The starting design was an 88-residue minibinder that laid its strands and one helix against an actinomycete protein, the mycothiol-dependent maleylpyruvate isomerase metal-binding domain-containing protein. All structures and binding effects described here were computed, not measured, and may be mistaken.

Target sequence: MTTALQTPSQRHAHDAARFTELVESASAGDWARPSPVAGWTALDVVAHLVEWPRGFLTGAGIELPPLDVEADPAAAWRQHVADIQAVLDDPAGRVLSNPHTGDRPVDEAIDQFYSGDVWLHSWDLARALGREVDMGQERCAAALAAMQPIEQLLRDSGQYGPAVPVDDDASPQDRLMAFIGRDPAWGCGDGMARAAG

Starting design: MRYRARFYIENKDGDEVDLDLEFDEDNFEEAVRDYGEKNSFSPDLVESIIKAIKAAIEYMKENGEEKVEILFANLYTGGIVFLEVEKL

Predicted structure:
């Protein structure tokens, strides 16, 4: 019997656990390292994922306490994951209202807007820390396939800049990251000297 | 065939596409271009929207679906992409 991720809670828990592994692998000096996101450090990647859902969830009447990511990124991340999981495990009929994308149950909103951001930024954090991550090659291929029919729209609307070139034999993960404008070789391997440029 | 397309796109510069149109498949391009003109969309963006609607309709026909929804949030840039095309 195949176990599948069937609920928003299970999907977020899976992606958050992968990100947590990266966060817990970092030493204190690692948080100041530059990341693939221009102008962001490794700390900024974590802060982004902690901070924006707090504003987002006010649209469902949910006020999560702020967390001090800078003071202790790992502790802040763990508490943040627990806070999000608590919402996902007990949506309580709460609805996130958005005049442009419609109303949706809060667990569906987190699933559709936030969990994928955790997944995508696991690559940014891994590379900032000098590590590799396997984002799931089949999942990467599926995400790329979903975006390719609207590629020109994503570029012309300003969501993504130009794609980065890839080799003909690039993995699905490298193709996805290049499509969204990341250099798949950014911070490649465990060498901080290559990332320090 | 009649369809409804809903698009909401917001980029990091605060530019928005906010489109909700019902149209017939055989004349929808004019409807999208008219909407884009009224809302001052660039011609490139209008053509990109038209291509996205075509791709969605082709997907629905090939897969026997009556609705497609695509939702991406690109929150490090402050952007949202929501696209829904539905057969009426």
């Amino acid at each position: 019997m195949t176990t599948a991720l069937q609920t928003p809670s299970q999907r977020h828990a899976h992606d958050a656990a992968r990100f947590t592994e990266l966060v817990e692998s970092a030493s204190a000096g690692d948080w100041a390292r530059p990341s693939p996101v221009a102008g962001w450090t490794a700390l900024d990647v974590v802060a982004h994922l902690v901070e924006w859902p707090r504003g987002f969830l006010t649209g469902a009447g949910i006020e999560l306490p702020p967390l001090d990511v800078e003071a202790d990124p790992a502790a802040a991340w763990r508490q943040h994951v627990a806070d999000i999981q608590a919402v996902l495990d007990d949506p309580a009929g709460r609805v996130l209202s958005n005049p442009h994308t419609g109303d949706r149950p809060v667990d569906e909103a987190i699933d559709q807007f936030y969990s994928g951001d955790v997944w995508l930024h696991s690559w940014d954090l891994a590379r900032a820390l000098g590590r590799e991550v396997d984002m799931g090659q089949e999942r990467c291929a599926a995400a790329l396939a979903a975006m390719q029919p609207i590629e020109q729209l994503l570029r012309d609307s300003g969501q993504y800049g130009p794609a980065v070139p890839v080799d003909d034999d690039a993995s699905p993960q490298d193709r996805l990251m290049a499509f969204i404008g990341r250099d798949p070789a950014w911070g490649c391997g465990d060498g901080m000297a290559r990332a320090a440029g | 065939m009649r369809y409804r397309a809903r698009f909401y796109i917001e980029n990091k510069d605060g530019d928005e596409v906010d489109l909700d149109l019902e149209f017939d498949e055989d004349n929808f391009e004019e409807a999208v271009r008219d909407y884009g003109e009224k809302n001052s969309f660039s011609p490139d963006l209008v053509e990109s929207i038209i291509k996205a609607i075509k791709a969605a309709i082709e997907y629905m026909k090939e897969n026997g679906e009556e609705k497609v929804e695509i939702l991406f949030a690109n929150l490090y840039t402050g952007g949202i992409v929501f696209l829904e095309v539905e057969k009426l």

The binder's F7, I9 and S48 gathered around helical L153 of the target, with S48 also hydrogen-bonding to target D156. Along the third strand, E69 formed a salt bridge with target R104, L71 lay against target Q112 and F113, and F72 met target M147. Each variant was compared with the parent sequence, the best design up to that point.

S48A/F72M/A73Y was evaluated for its predicted effect on binding, and the call was unfavorable. Y73 reached target H48, W52 and D117, while M72 kept the contact with target M147. Without a hydroxyl, A48 could not hydrogen-bond to target D156, and binder N11 lost its bond to the backbone of target S157. These polar losses may have outweighed the added aromatic surface.

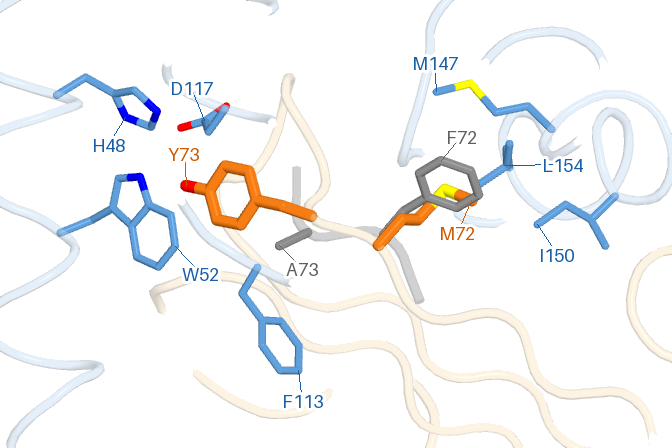
A73Y and F72M near target H48, W52, D117 and M147, with old side chains gray, new ones orange and target residues blue. These views use one predicted model apiece and draw its polar contacts as dashes; only those that persist from model to model count as bonds in the text.

F7Y/A73Q was predicted to weaken binding. Y7 still rested on target L153, and Q73 extended to target W52 and D117. Binder N11 again lost its hold on target S157 and G158, so a longer side chain at 73 did not by itself ensure a gain.

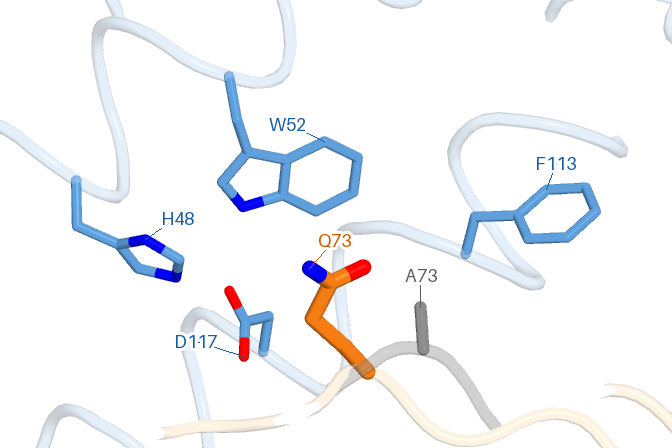
A73Q with target H48, W52, F113 and D117.

For F72M/N74S/L75G, the computed verdict was an improvement. Flexible M72 touched target L154 as well as M147, and position 74 traded a hydrogen bond to target Q159 for a backbone bond with Y160. In the adjoining loop, L75 had only grazed the target, whereas the G75 backbone hydrogen-bonded to target D117 and R182. Removing the side chain plausibly let the loop settle closer, though no swap was tested alone. This variant became the parent sequence.

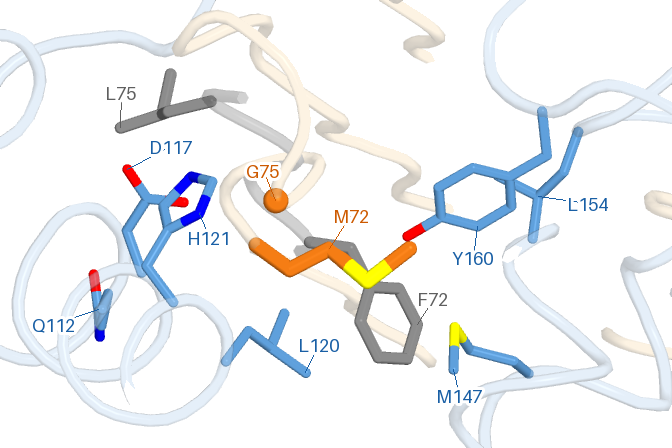
L75G and F72M near target D117, H121, M147 and L154, with the old binder laid onto the new pose.

When D44R/G78L was evaluated, the predicted effect was unfavorable. R44, on the binder's second helix, formed a salt bridge with target D156, but L78 found no stable partner where glycine had skimmed target H48 and W52. The contacts did not explain the decline.

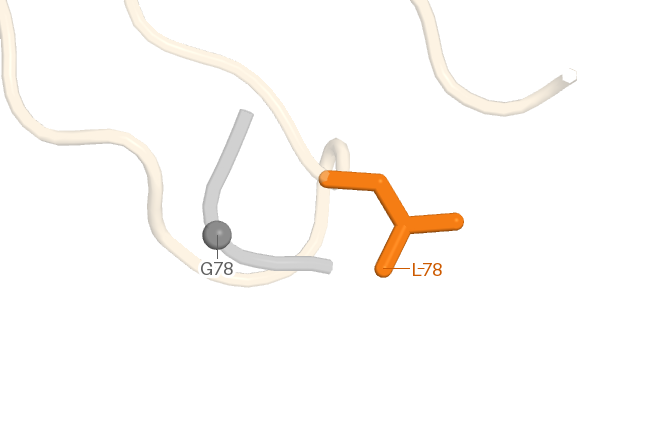
G78L, with the old binder laid onto the new pose and no target residue close enough to draw.

In the computational screen, V17A/L71M/M72G was predicted to weaken binding greatly. A17 no longer reached target S157, and M71 kept target F113 but exchanged Q112 for T101. G72 made a backbone hydrogen bond with target Q159, yet had no side chain to cover M147 and L154. Uncovering that hydrophobic patch was a likely cost.

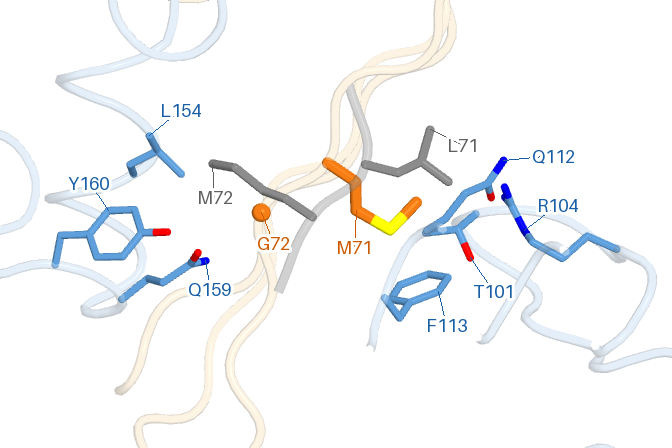
M72G and L71M among target T101, Q112, F113, L154 and Q159.

E10Y/S74Y/F82D amounted to a large predicted setback. Position 10 stayed marginal, and D82 gained a salt bridge with target R104 while still touching T101. Y74 forfeited the backbone bond with target Y160 and merely brushed D117, suggesting that a ring fitted poorly at this end of the third strand.

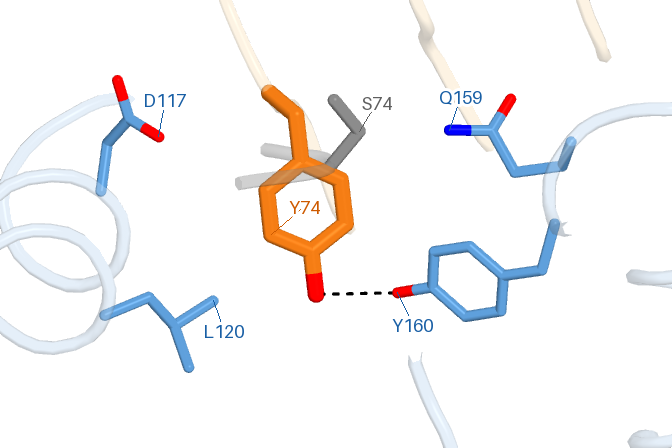
S74Y with target D117, L120, Q159 and Y160.

I9M/M72R/A73Y was assessed, and the predicted effect on binding was favorable. The pose shifted, with M9 lying against target L153 and D156 and the binder's K51 and A55 reaching target P149. R72 still covered target M147 and L154, as arginine's long aliphatic stem can, and added a hydrogen bond to Y160. Y73 met target W52 and F113, a natural setting for an aromatic ring, and made a backbone bond with Q159. Since A73Y had also appeared in a losing variant, its value probably depended on its neighbors and the pose. All three swaps entered the parent sequence.

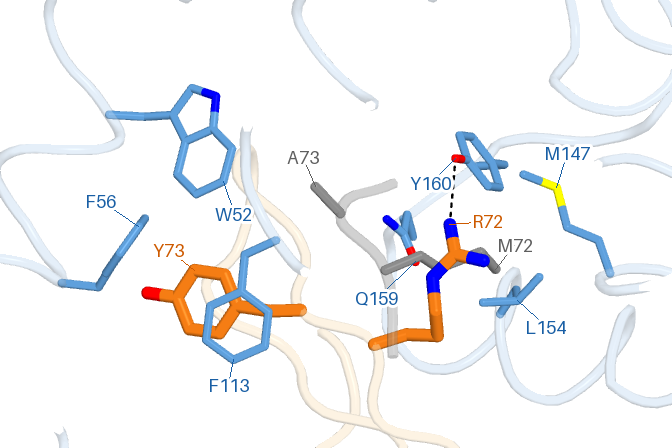
M72R and A73Y with target W52, F113, M147, L154 and Y160.

E16D/E69A was predicted to weaken binding sharply. Position 16 lost only a faint touch on target H100, but A69 gave up the salt bridge with target R104. The binder's R6 now lay close to that arginine, so an attraction appeared to have given way to a repulsion.

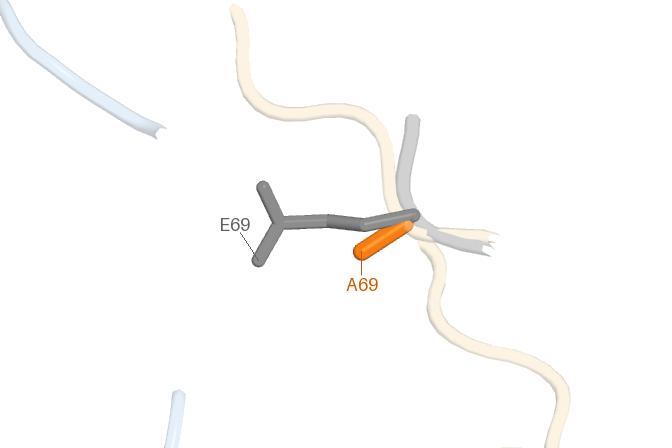
E69A, with the old binder laid onto the new pose and no target residue near enough to show.

The computed outcome for M9F/L45F was a major setback. Both rings contacted target L153, but the pose moved, and binder K12 and K51 came away from target G158 and P149, respectively. Rigid bulk beside this target helix may have displaced the binder.

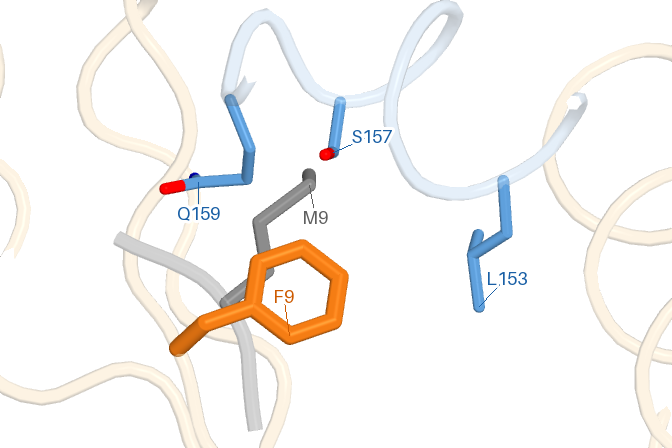
M9F near target L153, S157 and Q159, with the old binder laid onto the new pose.

For F7L/E10R/A55V, the prediction was unfavorable. R10 remained peripheral, and V55 met target P149 as alanine had. The smaller L7 scarcely reached target L153, and binder T77 lost its hydrogen bond to the backbone of target S157. Thinner coverage of the leucine was one plausible cause.

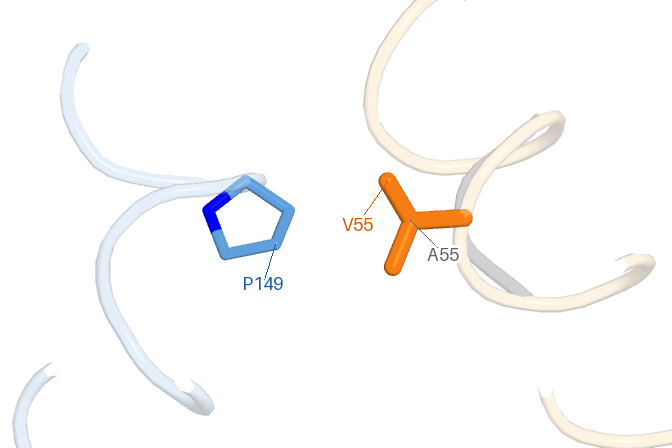
A55V beside target P149.

In the screen, M9F/E16K/V81I was predicted to weaken binding substantially. K16 hardly engaged the target, while I81, on the fourth strand, left target L153 for S157 and Q159. As before, F9 came with a shifted pose and lost contacts at target G158 and P149, strengthening the suspicion that a ring was ill suited there.

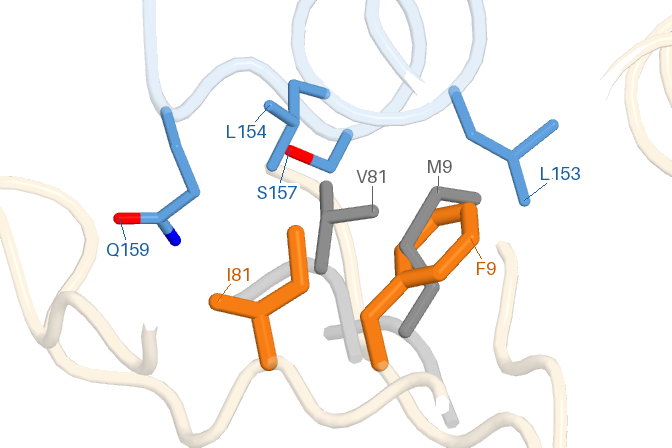
V81I and M9F with target L153, L154, S157 and Q159, the old binder laid onto the new pose.

R6K/F7K/F82W was, by computation, a severe setback. In the parent sequence, R6 had hydrogen-bonded to the backbone of target H100, F7 had covered target L153, and F82 had rested on target T101. The variant could not be placed reliably, so its contacts were unknown, although a charged lysine would be a poor chemical match for the leucine.

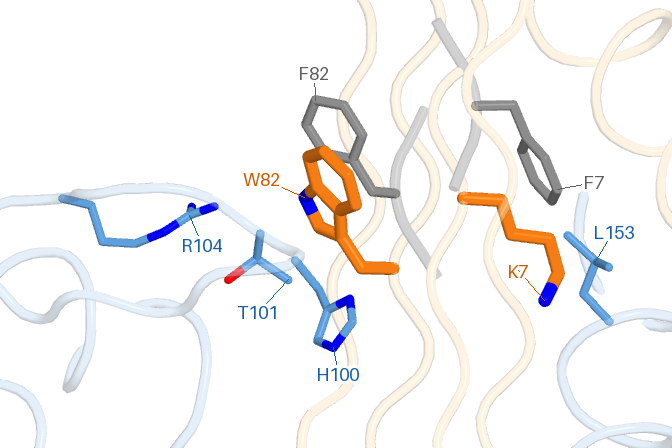
F82W and F7K with target H100, T101, R104 and L153.

M9I/E69S/G75S was evaluated, and the predicted effect was strongly unfavorable. I9 regained its earlier contacts with target S157 and Q159 in a shifted pose, and S75 hydrogen-bonded to target R182. S69, however, could not sustain the salt bridge, and binder R6 again sat near target R104. This echoed E69A and pointed to a need for negative charge.

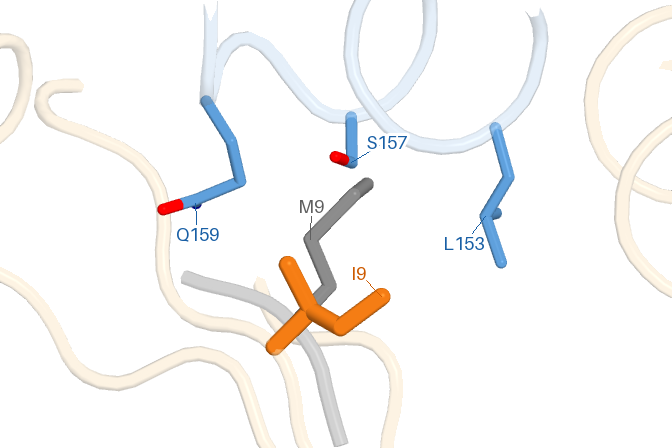
M9I near target L153, S157 and Q159, with the old binder laid onto the new pose.

E16R/S74H/G79Y was expected to weaken binding markedly. R16 had no lasting contact, H74 stayed against target Q159, and Y79 spread across target S157, G158 and Q159. Meanwhile binder T77 lost its backbone partner at target S157, and binder M9 left target L153. The larger side chains seemed to gain surface at the expense of the existing fit.

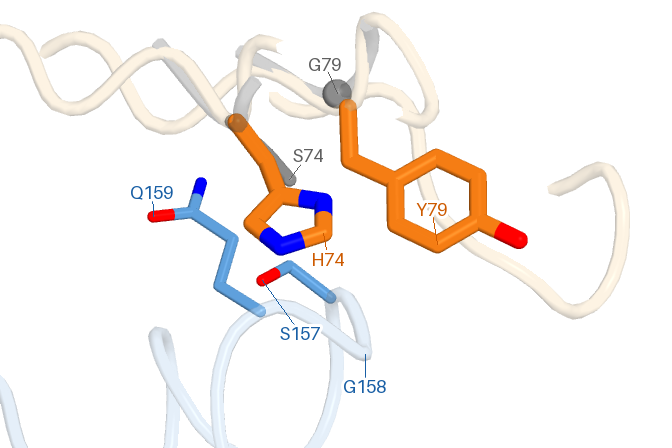
G79Y and S74H against target S157, G158 and Q159.

The predicted result for Y73T/S74Y/G75R was a large setback. T73 gave up the contacts with target W52 and F113 and the bond with Q159, while Y74 and R75 made only glancing contacts. Moving the ring one position along did not replace it, and every variant that enlarged S74 or G75 had fared poorly, albeit alongside other swaps.

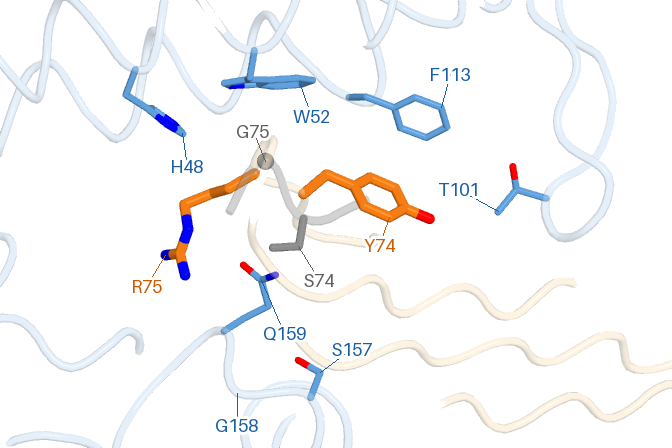
G75R and S74Y near target H48, W52, F113 and Q159.

E10K/L71I was evaluated, and the computed call was favorable. K10, like the glutamate, only skimmed target S157, and I71 kept leucine's contacts with target T101, R104, Q112 and F113. No new contact accounted for the gain, though β-branched isoleucine generally suits a strand and may have steadied this one. The pair was carried into the parent sequence.

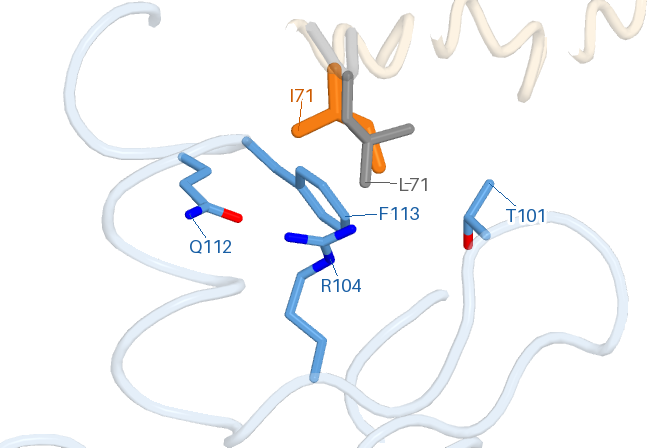
L71I among target T101, R104, Q112 and F113.

In the screen, A55K/R72M/G79S was predicted to weaken binding. K55 still touched target P149, but binder K51 no longer did. M72 preserved the contacts with target M147 and L154, and S79 settled against target S157. Binder S74 lost its hydrogen bond to the backbone of target G158, a possible contributor.

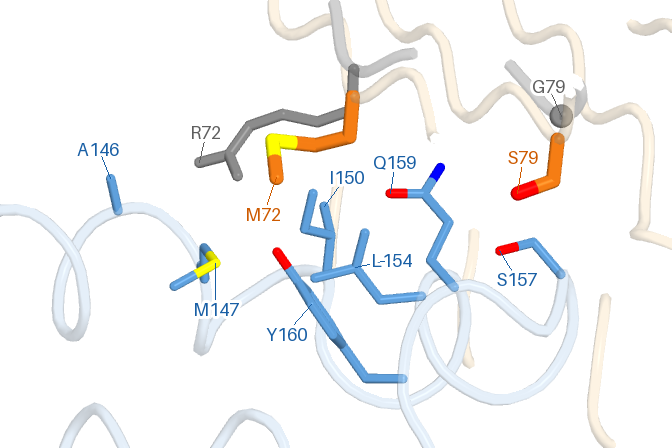
R72M and G79S near target M147, L154, S157 and Q159.

D44H/R72M/G79S came out as a neutral change in predicted binding, and the parent sequence was retained. Where D44 had made no stable contact, H44 touched target Q152 and hydrogen-bonded to D156. M72 again covered target M147 and L154, and S79 now bonded to target Q159. Given the shared swaps, the better showing than the preceding variant could reflect gaining H44, keeping A55, or both.

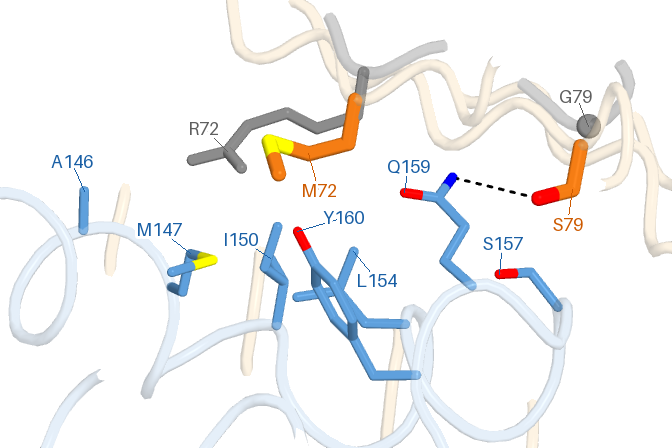
R72M and G79S with target M147, I150, L154 and Q159.

The best design overall was therefore the E10K/L71I variant, which differed from the start by I9M/E10K/L71I/F72R/A73Y/N74S/L75G. Its predicted binding was far better than that of the starting design, and its interface was modelled with confidence.

Final design: MRYRARFYMKNKDGDEVDLDLEFDEDNFEEAVRDYGEKNSFSPDLVESIIKAIKAAIEYMKENGEEKVEIIRYSGYTGGIVFLEVEKL

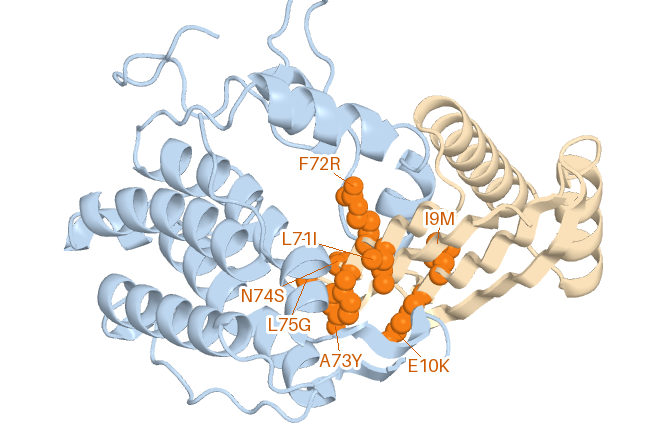
The whole final complex, with the target pale blue, the binder pale orange and side chains that differ from the start shown as orange spheres.

For this target, the predictions favored a binder whose third strand carried much of the interface: an acid at 69 facing target R104, isoleucine at 71 against target F113, a long arginine or methionine at 72 over target M147 and L154, and tyrosine at 73 beside target W52 and F113. Small residues were preferred at 74 and 75, next to where Y76 met target W40, H48 and H121. Target L153 was best served by hydrophobic F7, M9 and V81, while binder K12, S74 and T77 hydrogen-bonded to the target backbone from D156 to G158.

The predictions argued against removing the charge at 69, stripping the side chain at 72, replacing F7, or adding bulk at 74 and 75 or a ring at 9 or 79. Because swaps always came in groups, these preferences remained inferences. A new salt bridge or a broader contact was often not enough when the established fit was disturbed.